# Designing a minibinder for a DUF2513 domain-containing protein from Rahnella sikkimica

Target sequence: MLTFCGDQLFIRGRDIIFFYKIKAIKMNRDNGVVYKMLKFVKNNGRAQLQDFPEFSPEIAEWHFHYLIDNRLVSKVQSKYDGQYIITGLTTVGNMQLIEGAE

Starting binder sequence: MSEIDRIALRLVRRYLRIIARHGGDLDALARRLWREVKRELRRWRRRNGRRPLTSEEANDEVWRLLDRAIRRVMAQ

All structures here are computer models, and every effect on binding is predicted from them rather than measured.

## Step 1

Problem: What does L26Q, in the binder's second helix, do to binding?

Solution: It is predicted to diminish binding, so the starting design remains the reference. Leu26 rests against target Arg14, Ile17 and Lys21, whereas the variant cannot be placed reliably. A polar amide probably suits isoleucine and the hydrocarbon stems of arginine and lysine less well.

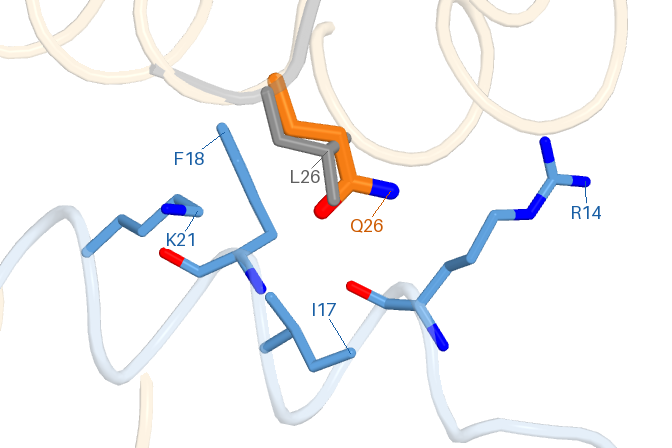
L26Q overlaid on the earlier pose near target Arg14, Ile17, Phe18 and Lys21, with the old side chain gray, the new one orange and target residues blue. The close-ups each come from a single predicted structure, whose polar contacts are dashed; the text follows the consensus of the predictions, so the two can differ.

## Step 2

Problem: How does I19Y, in the first helix, compare with the reference?

Solution: The replacement is computed to be unfavorable and is dropped. Binder Ile19 lies against target Phe18, but tyrosine yields no dependable binding pose. Its longer, rigid side chain may not fit there.

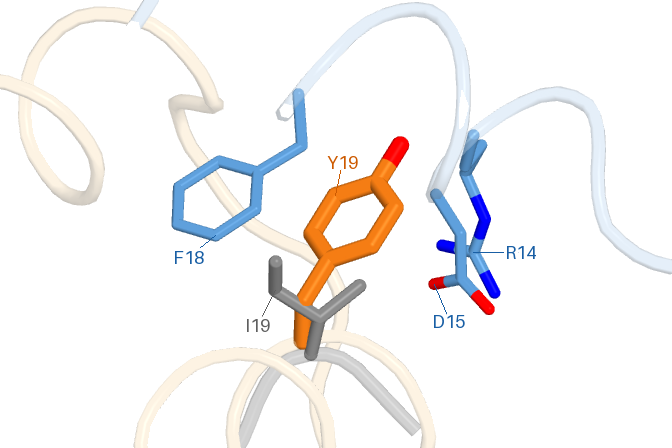
I19Y overlaid on the earlier pose, with target Arg14, Asp15 and Phe18.

## Step 3

Problem: What follows from combining P52R in a loop with S55G and M74H in the third helix?

Solution: Together they are predicted to diminish binding, and the reference stands. Only Met74 has steady target contacts, with Ile16 and Phe19. The variant's placement is uncertain, and the loss could stem from that packing or from backbone changes as proline leaves and glycine arrives.

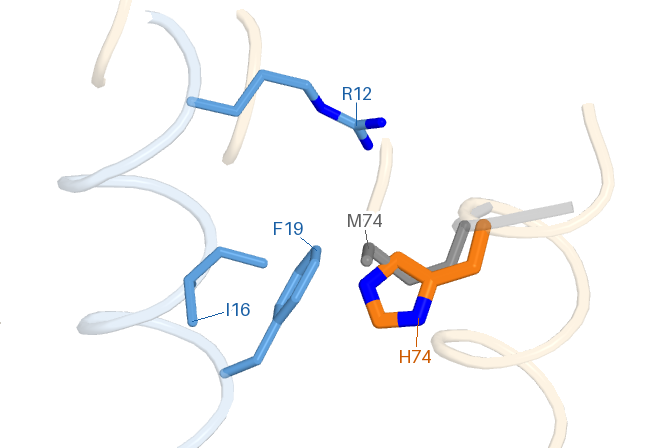
M74H overlaid on the earlier pose, with target Arg12, Ile16 and Phe19.

## Step 4

Problem: What is the effect of I70L, in the third helix?

Solution: An unfavorable effect is computed, so Ile70 stays. It nestles against target Phe19 and Ile22, while leucine gives no trustworthy pose. The two side chains are isomers, which suggests that the position of the branch matters here.

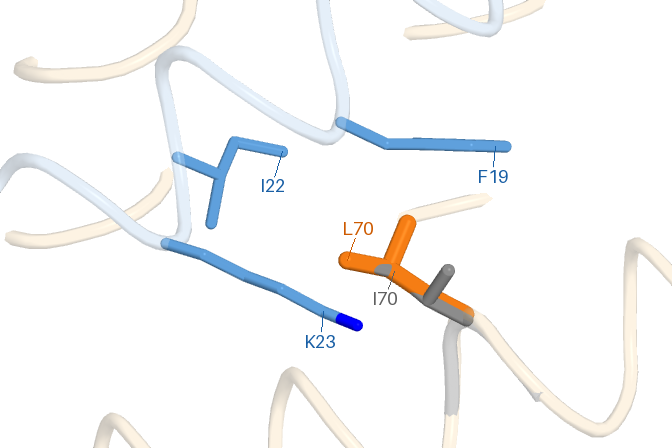
I70L overlaid on the earlier pose, with target Phe19, Ile22 and Lys23.

## Step 5

Problem: How does the third-helix replacement M74R fare?

Solution: Predicted binding is essentially unchanged, and the reference keeps Met74. Methionine touches target Ile16 and Phe19, and arginine retains only Phe19. Its long hydrocarbon stem may stand in adequately for methionine.

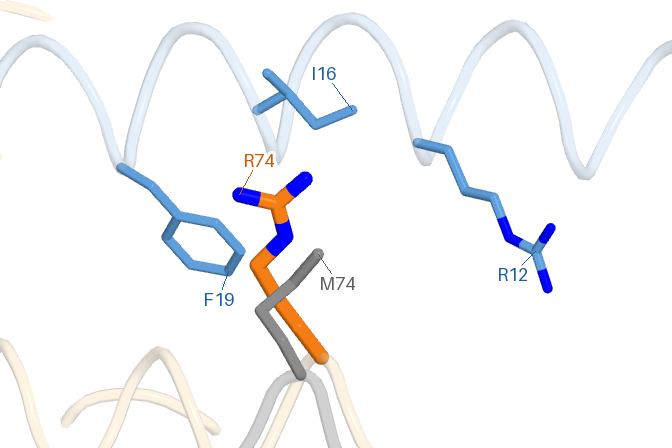
M74R with target Arg12, Ile16 and Phe19.

## Step 6

Problem: What happens with V12L and A20R, both in the first helix?

Solution: The pair is predicted to boost binding and becomes the reference. Binder Val12 only grazes target Phe19, whereas the longer leucine packs against it. Ala20 has no steady partner, but Arg20 forms a salt bridge with target Asp15, despite nearing the like charge of target Arg12. The pose shifts, and binder Ile70 also reaches target Lys23. Either replacement could account for the gain.

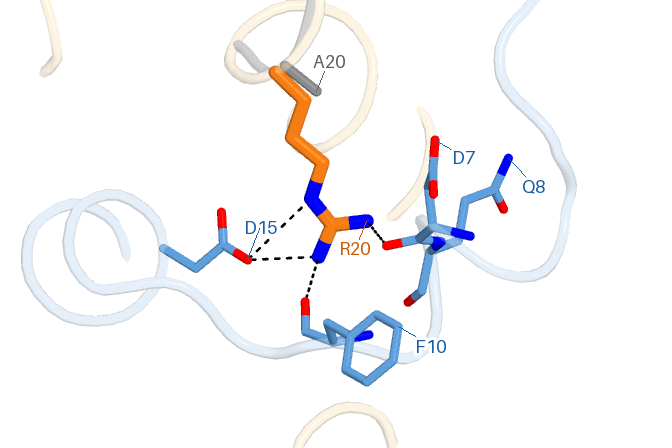
A20R with target Asp7, Gln8, Phe10 and Asp15, the old binder overlaid on the new pose.

## Step 7

Problem: What do D27W and L29Y in the second helix do alongside N59D in the third?

Solution: This set is computed to be strongly favorable and is carried forward. Trp27 gives up aspartate's salt bridge with target Lys21 but spreads across Lys21, Ile25, Asn28 and Trp62. Tyr29 packs against target Phe18, which leucine hardly reaches. Asp59 turns asparagine's glancing contact with target Lys26 into packing and pairs with target Arg29.

Nearby, binder Ala30 gains target Ile25, and binder Arg31 gains target His65 and Tyr66. Broader packing and the new charge pair plausibly both help, though their shares are unknown.

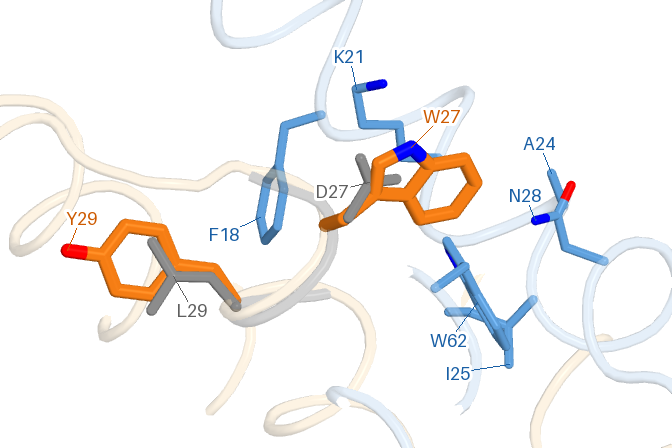
D27W and L29Y with target Phe18, Lys21, Ala24, Ile25, Asn28 and Trp62, the old binder overlaid on the new pose.

## Step 8

Problem: How does binding respond to W63E, in the third helix?

Solution: The replacement is predicted to boost binding and joins the reference. Trp63 leans on target Lys23 and hydrogen-bonds to its backbone. Glu63 instead lies along target Lys26 and forms a salt bridge with it. Complementary charge appears to be worth more than a large ring on this basic patch.

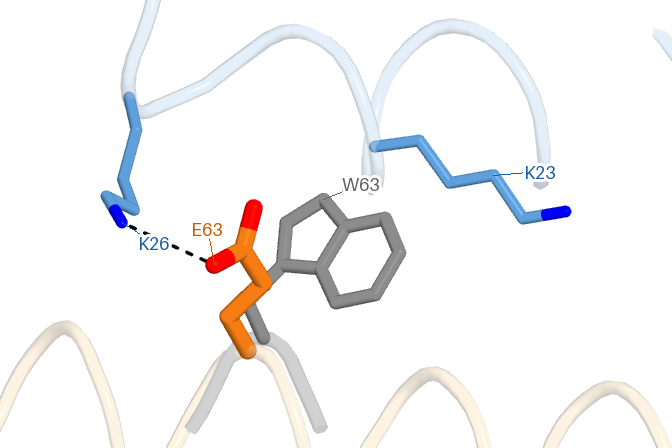
W63E with target Lys23 and Lys26.

## Step 9

Problem: What comes of A28D, Y29E and A30G, consecutive replacements in the second helix?

Solution: The computed result is highly unfavorable, and none is kept. Binder Ala30 sits among target Phe18, Lys21, Ile22 and Ile25, whereas glycine barely reaches that surface. Glu29 still meets target Phe18, but puts a charge where an aromatic ring was. Asp28 trades alanine's faint contact with target Asp69 for a hydrogen bond to target Tyr84.

Other contacts rearrange, with binder Arg31 losing target Trp62 and His65. Poorer hydrophobic packing and a glycine-weakened helix are plausible causes, but no replacement is isolated.

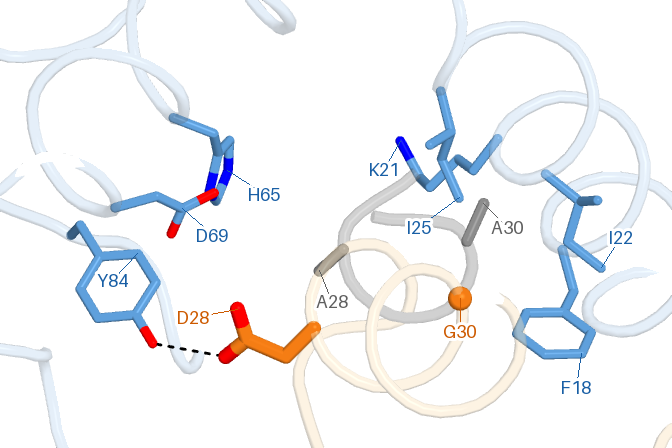
A30G and A28D with target Phe18, Lys21, Ile22, Ile25, His65, Asp69 and Tyr84.

## Step 10

Problem: Where do W27D and Y29F, in the second helix, leave the design?

Solution: They are predicted to diminish binding sharply, so the reference holds. Asp27 recovers the salt bridge with target Lys21 but gives up tryptophan's contacts with Ala24, Ile25, Asn28 and Trp62. Binder Leu12 and Leu26 also lose packing. Phe29 meets target Phe18 as tyrosine does, making the missing tryptophan the likelier cause, though both changed together.

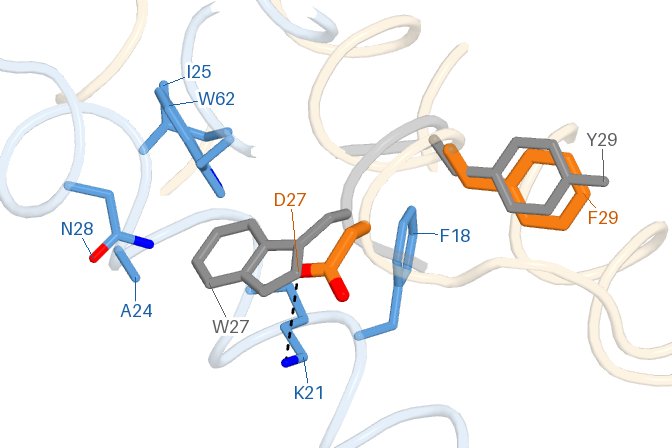
W27D and Y29F with target Phe18, Lys21, Ala24, Ile25, Asn28 and Trp62.

## Step 11

Problem: What does K38A, in the second helix, do?

Solution: It is computed to be favorable and enters the reference. Neither lysine nor alanine touches the target steadily, and binder Trp34 actually loses its contact with target Ile22. The contacts do not explain this gain.

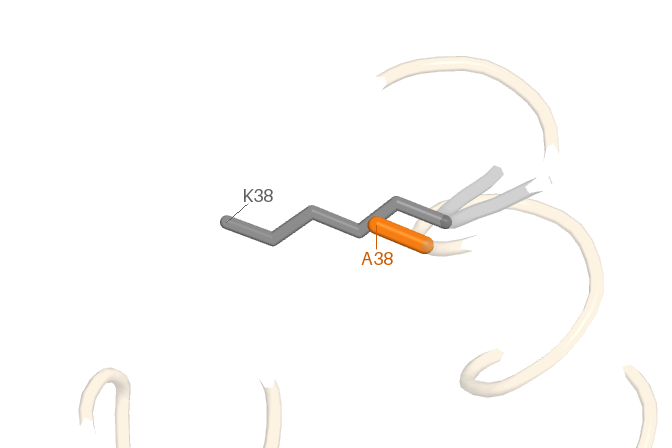
K38A, with no target residue close enough to draw.

## Step 12

Problem: How does D59L, in the third helix, affect binding?

Solution: Leucine is predicted to diminish binding greatly and is set aside. Binder Asp59 touches target Lys26 and pairs with target Arg29, while leucine merely rests against Arg29. The pose shifts, breaking binder Gly24's backbone hydrogen bond to target Arg14 and binder Arg32's salt bridge with target Asp69. The acid may help anchor the binder's orientation.

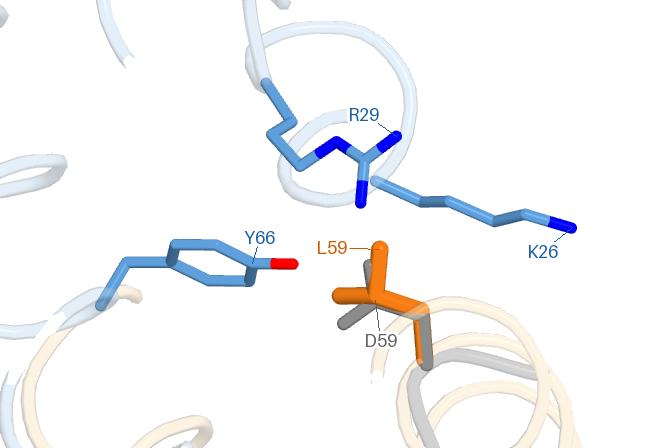
D59L with target Lys26, Arg29 and Tyr66, the old binder overlaid on the new pose.

## Step 13

Problem: What results from I19L in the first helix with E63I and D67S in the third?

Solution: The combination is computed to be very unfavorable and is discarded. Binder Leu19 keeps target Phe18 and adds Arg14, while Ser67, like aspartate, only brushes target Lys23. Ile63 packs against Lys23 but forfeits glutamate's salt bridge with Lys26. Binder Leu26, Trp27 and Arg31 each lose packing too. Removing two acids beside a basic patch may be costly, although the individual effects are unresolved.

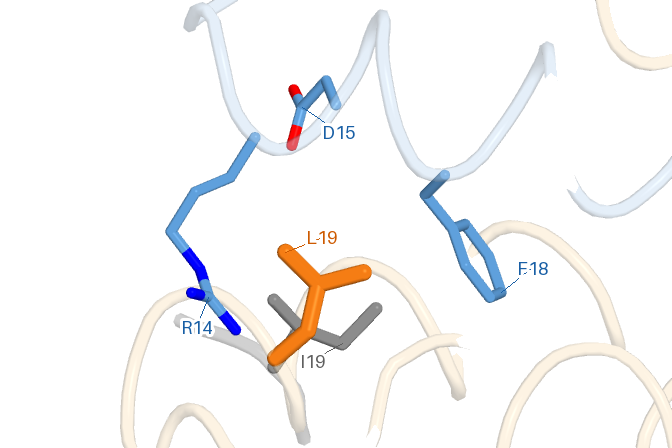
I19L with target Arg14, Asp15 and Phe18, the old binder overlaid on the new pose.

## Step 14

Problem: How do L12R in the first helix and L66M in the third fare together?

Solution: They are predicted to diminish binding severely, leaving the reference unchanged. Binder Leu12 and Leu66 contact target Phe19 and Ile22, respectively, and the variant has no reliable pose. A charge on this hydrophobic patch could be disruptive, but methionine may also contribute.

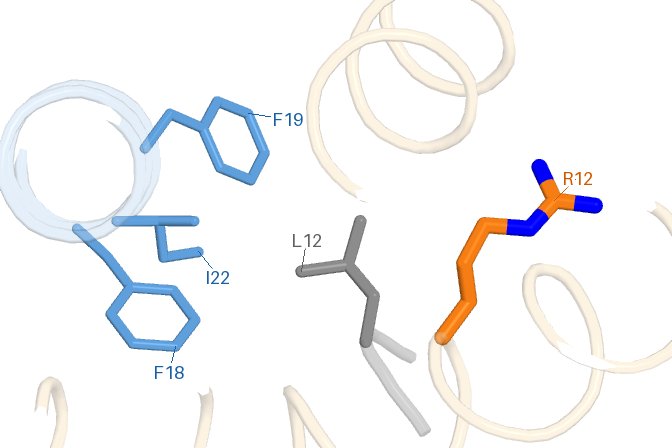
L12R overlaid on the earlier pose, with target Phe18, Phe19 and Ile22.

## Step 15

Problem: What is the effect of D59Y, in the third helix?

Solution: Tyrosine is computed to be strongly unfavorable, so Asp59 stays. The ring touches target Lys26 and Arg29, but the salt bridge with Arg29 disappears. Binder Trp34 loses Lys26, and new hydrogen bonds from Trp34 to target Ile22's backbone and from binder Ser55 to target Glu99 do not compensate. Together with the leucine result, this suggests that negative charge matters more here than bulk.

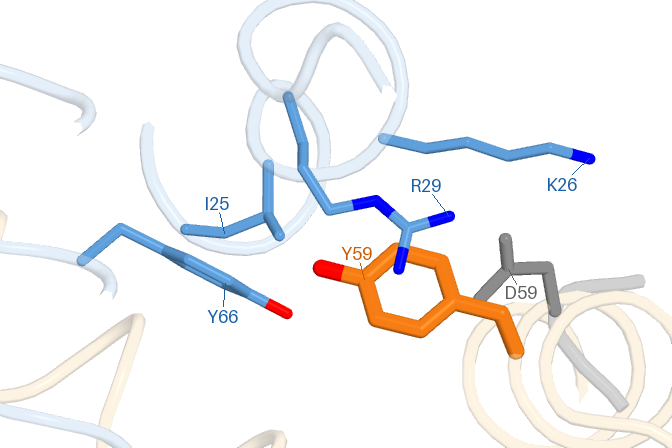
D59Y with target Ile25, Lys26, Arg29 and Tyr66.

## Step 16

Problem: What does R32M, in the second helix, change?

Solution: It is predicted to diminish binding and is not adopted. Both side chains lie against target Asp69, but only arginine forms a salt bridge with it. Losing that charge pair is the likely cost.

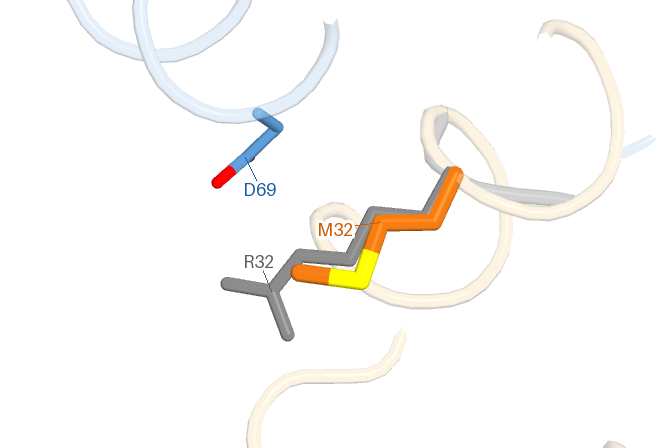
R32M with target Asp69.

## Step 17

Problem: What happens when W27D in the second helix accompanies L66M in the third?

Solution: A large unfavorable effect is computed, and the reference is retained. Met66 preserves leucine's contact with target Ile22, which binder Trp34 also regains. Asp27 again exchanges tryptophan's broad footprint for contact and a salt bridge with target Lys21 alone, and binder Gly24 loses its hydrogen bond to target Arg14. The parallel with step 10 points toward W27D, though it is never tested alone.

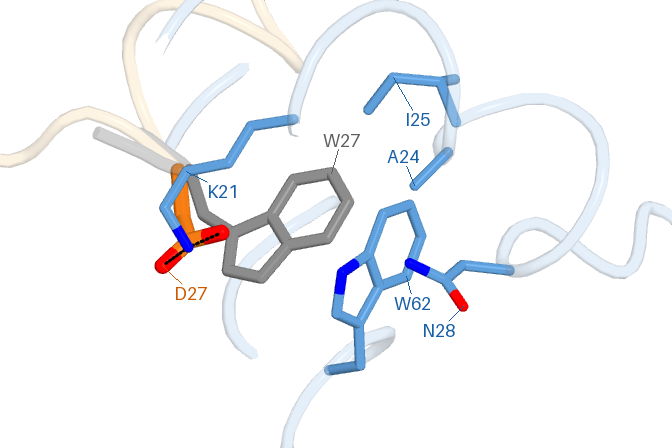
W27D with target Lys21, Ala24, Ile25, Asn28 and Trp62.

## What this target wants from a binder

The best design is the reference from step 11, carrying V12L, A20R, D27W, L29Y, K38A, N59D and W63E. It is predicted to bind far better than the starting design, with a confidently modelled interface.

Final binder sequence: MSEIDRIALRLLRRYLRIIRRHGGDLWAYARRLWREVARELRRWRRRNGRRPLTSEEADDEVERLLDRAIRRVMAQ

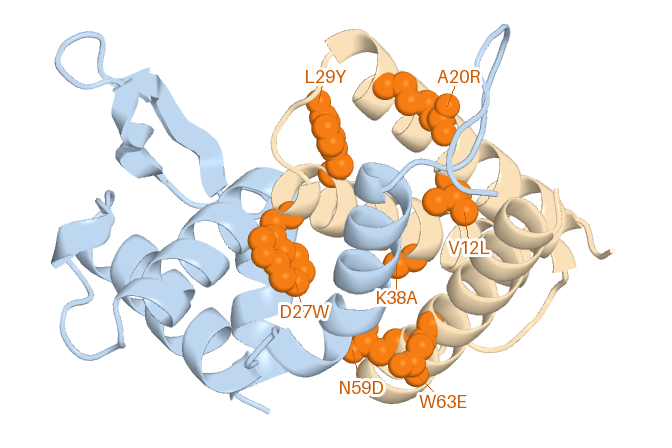
The final complex, with the target pale blue, the binder pale orange and side chains that differ from the start as orange spheres.

The predictions favor close hydrophobic packing over target Phe18, Phe19, Ile22 and Ile25. Binder Leu12, Tyr15, Leu16, Ile19, Leu26, Tyr29, Ala30, Leu33, Trp34, Leu66 and Ile70 cover this patch, and Trp27 extends the coverage toward target Trp62. Binder position 74 accepts methionine or arginine.

Around that patch, the models favor complementary charges: binder Asp59 facing target Arg29, Asp60 and Glu63 facing target Lys26, Arg20 facing target Asp15, and Arg31 and Arg32 facing target Asp69.

They argue against glutamine at binder position 26, tyrosine at 19, leucine at 70, and hydrophobic substitutes for Asp59 or Arg32. Less certainly, because the evidence comes from combined replacements, they also disfavor shrinking Trp27 or Ala30, removing the acid at 63, and placing charges at 12 or 29.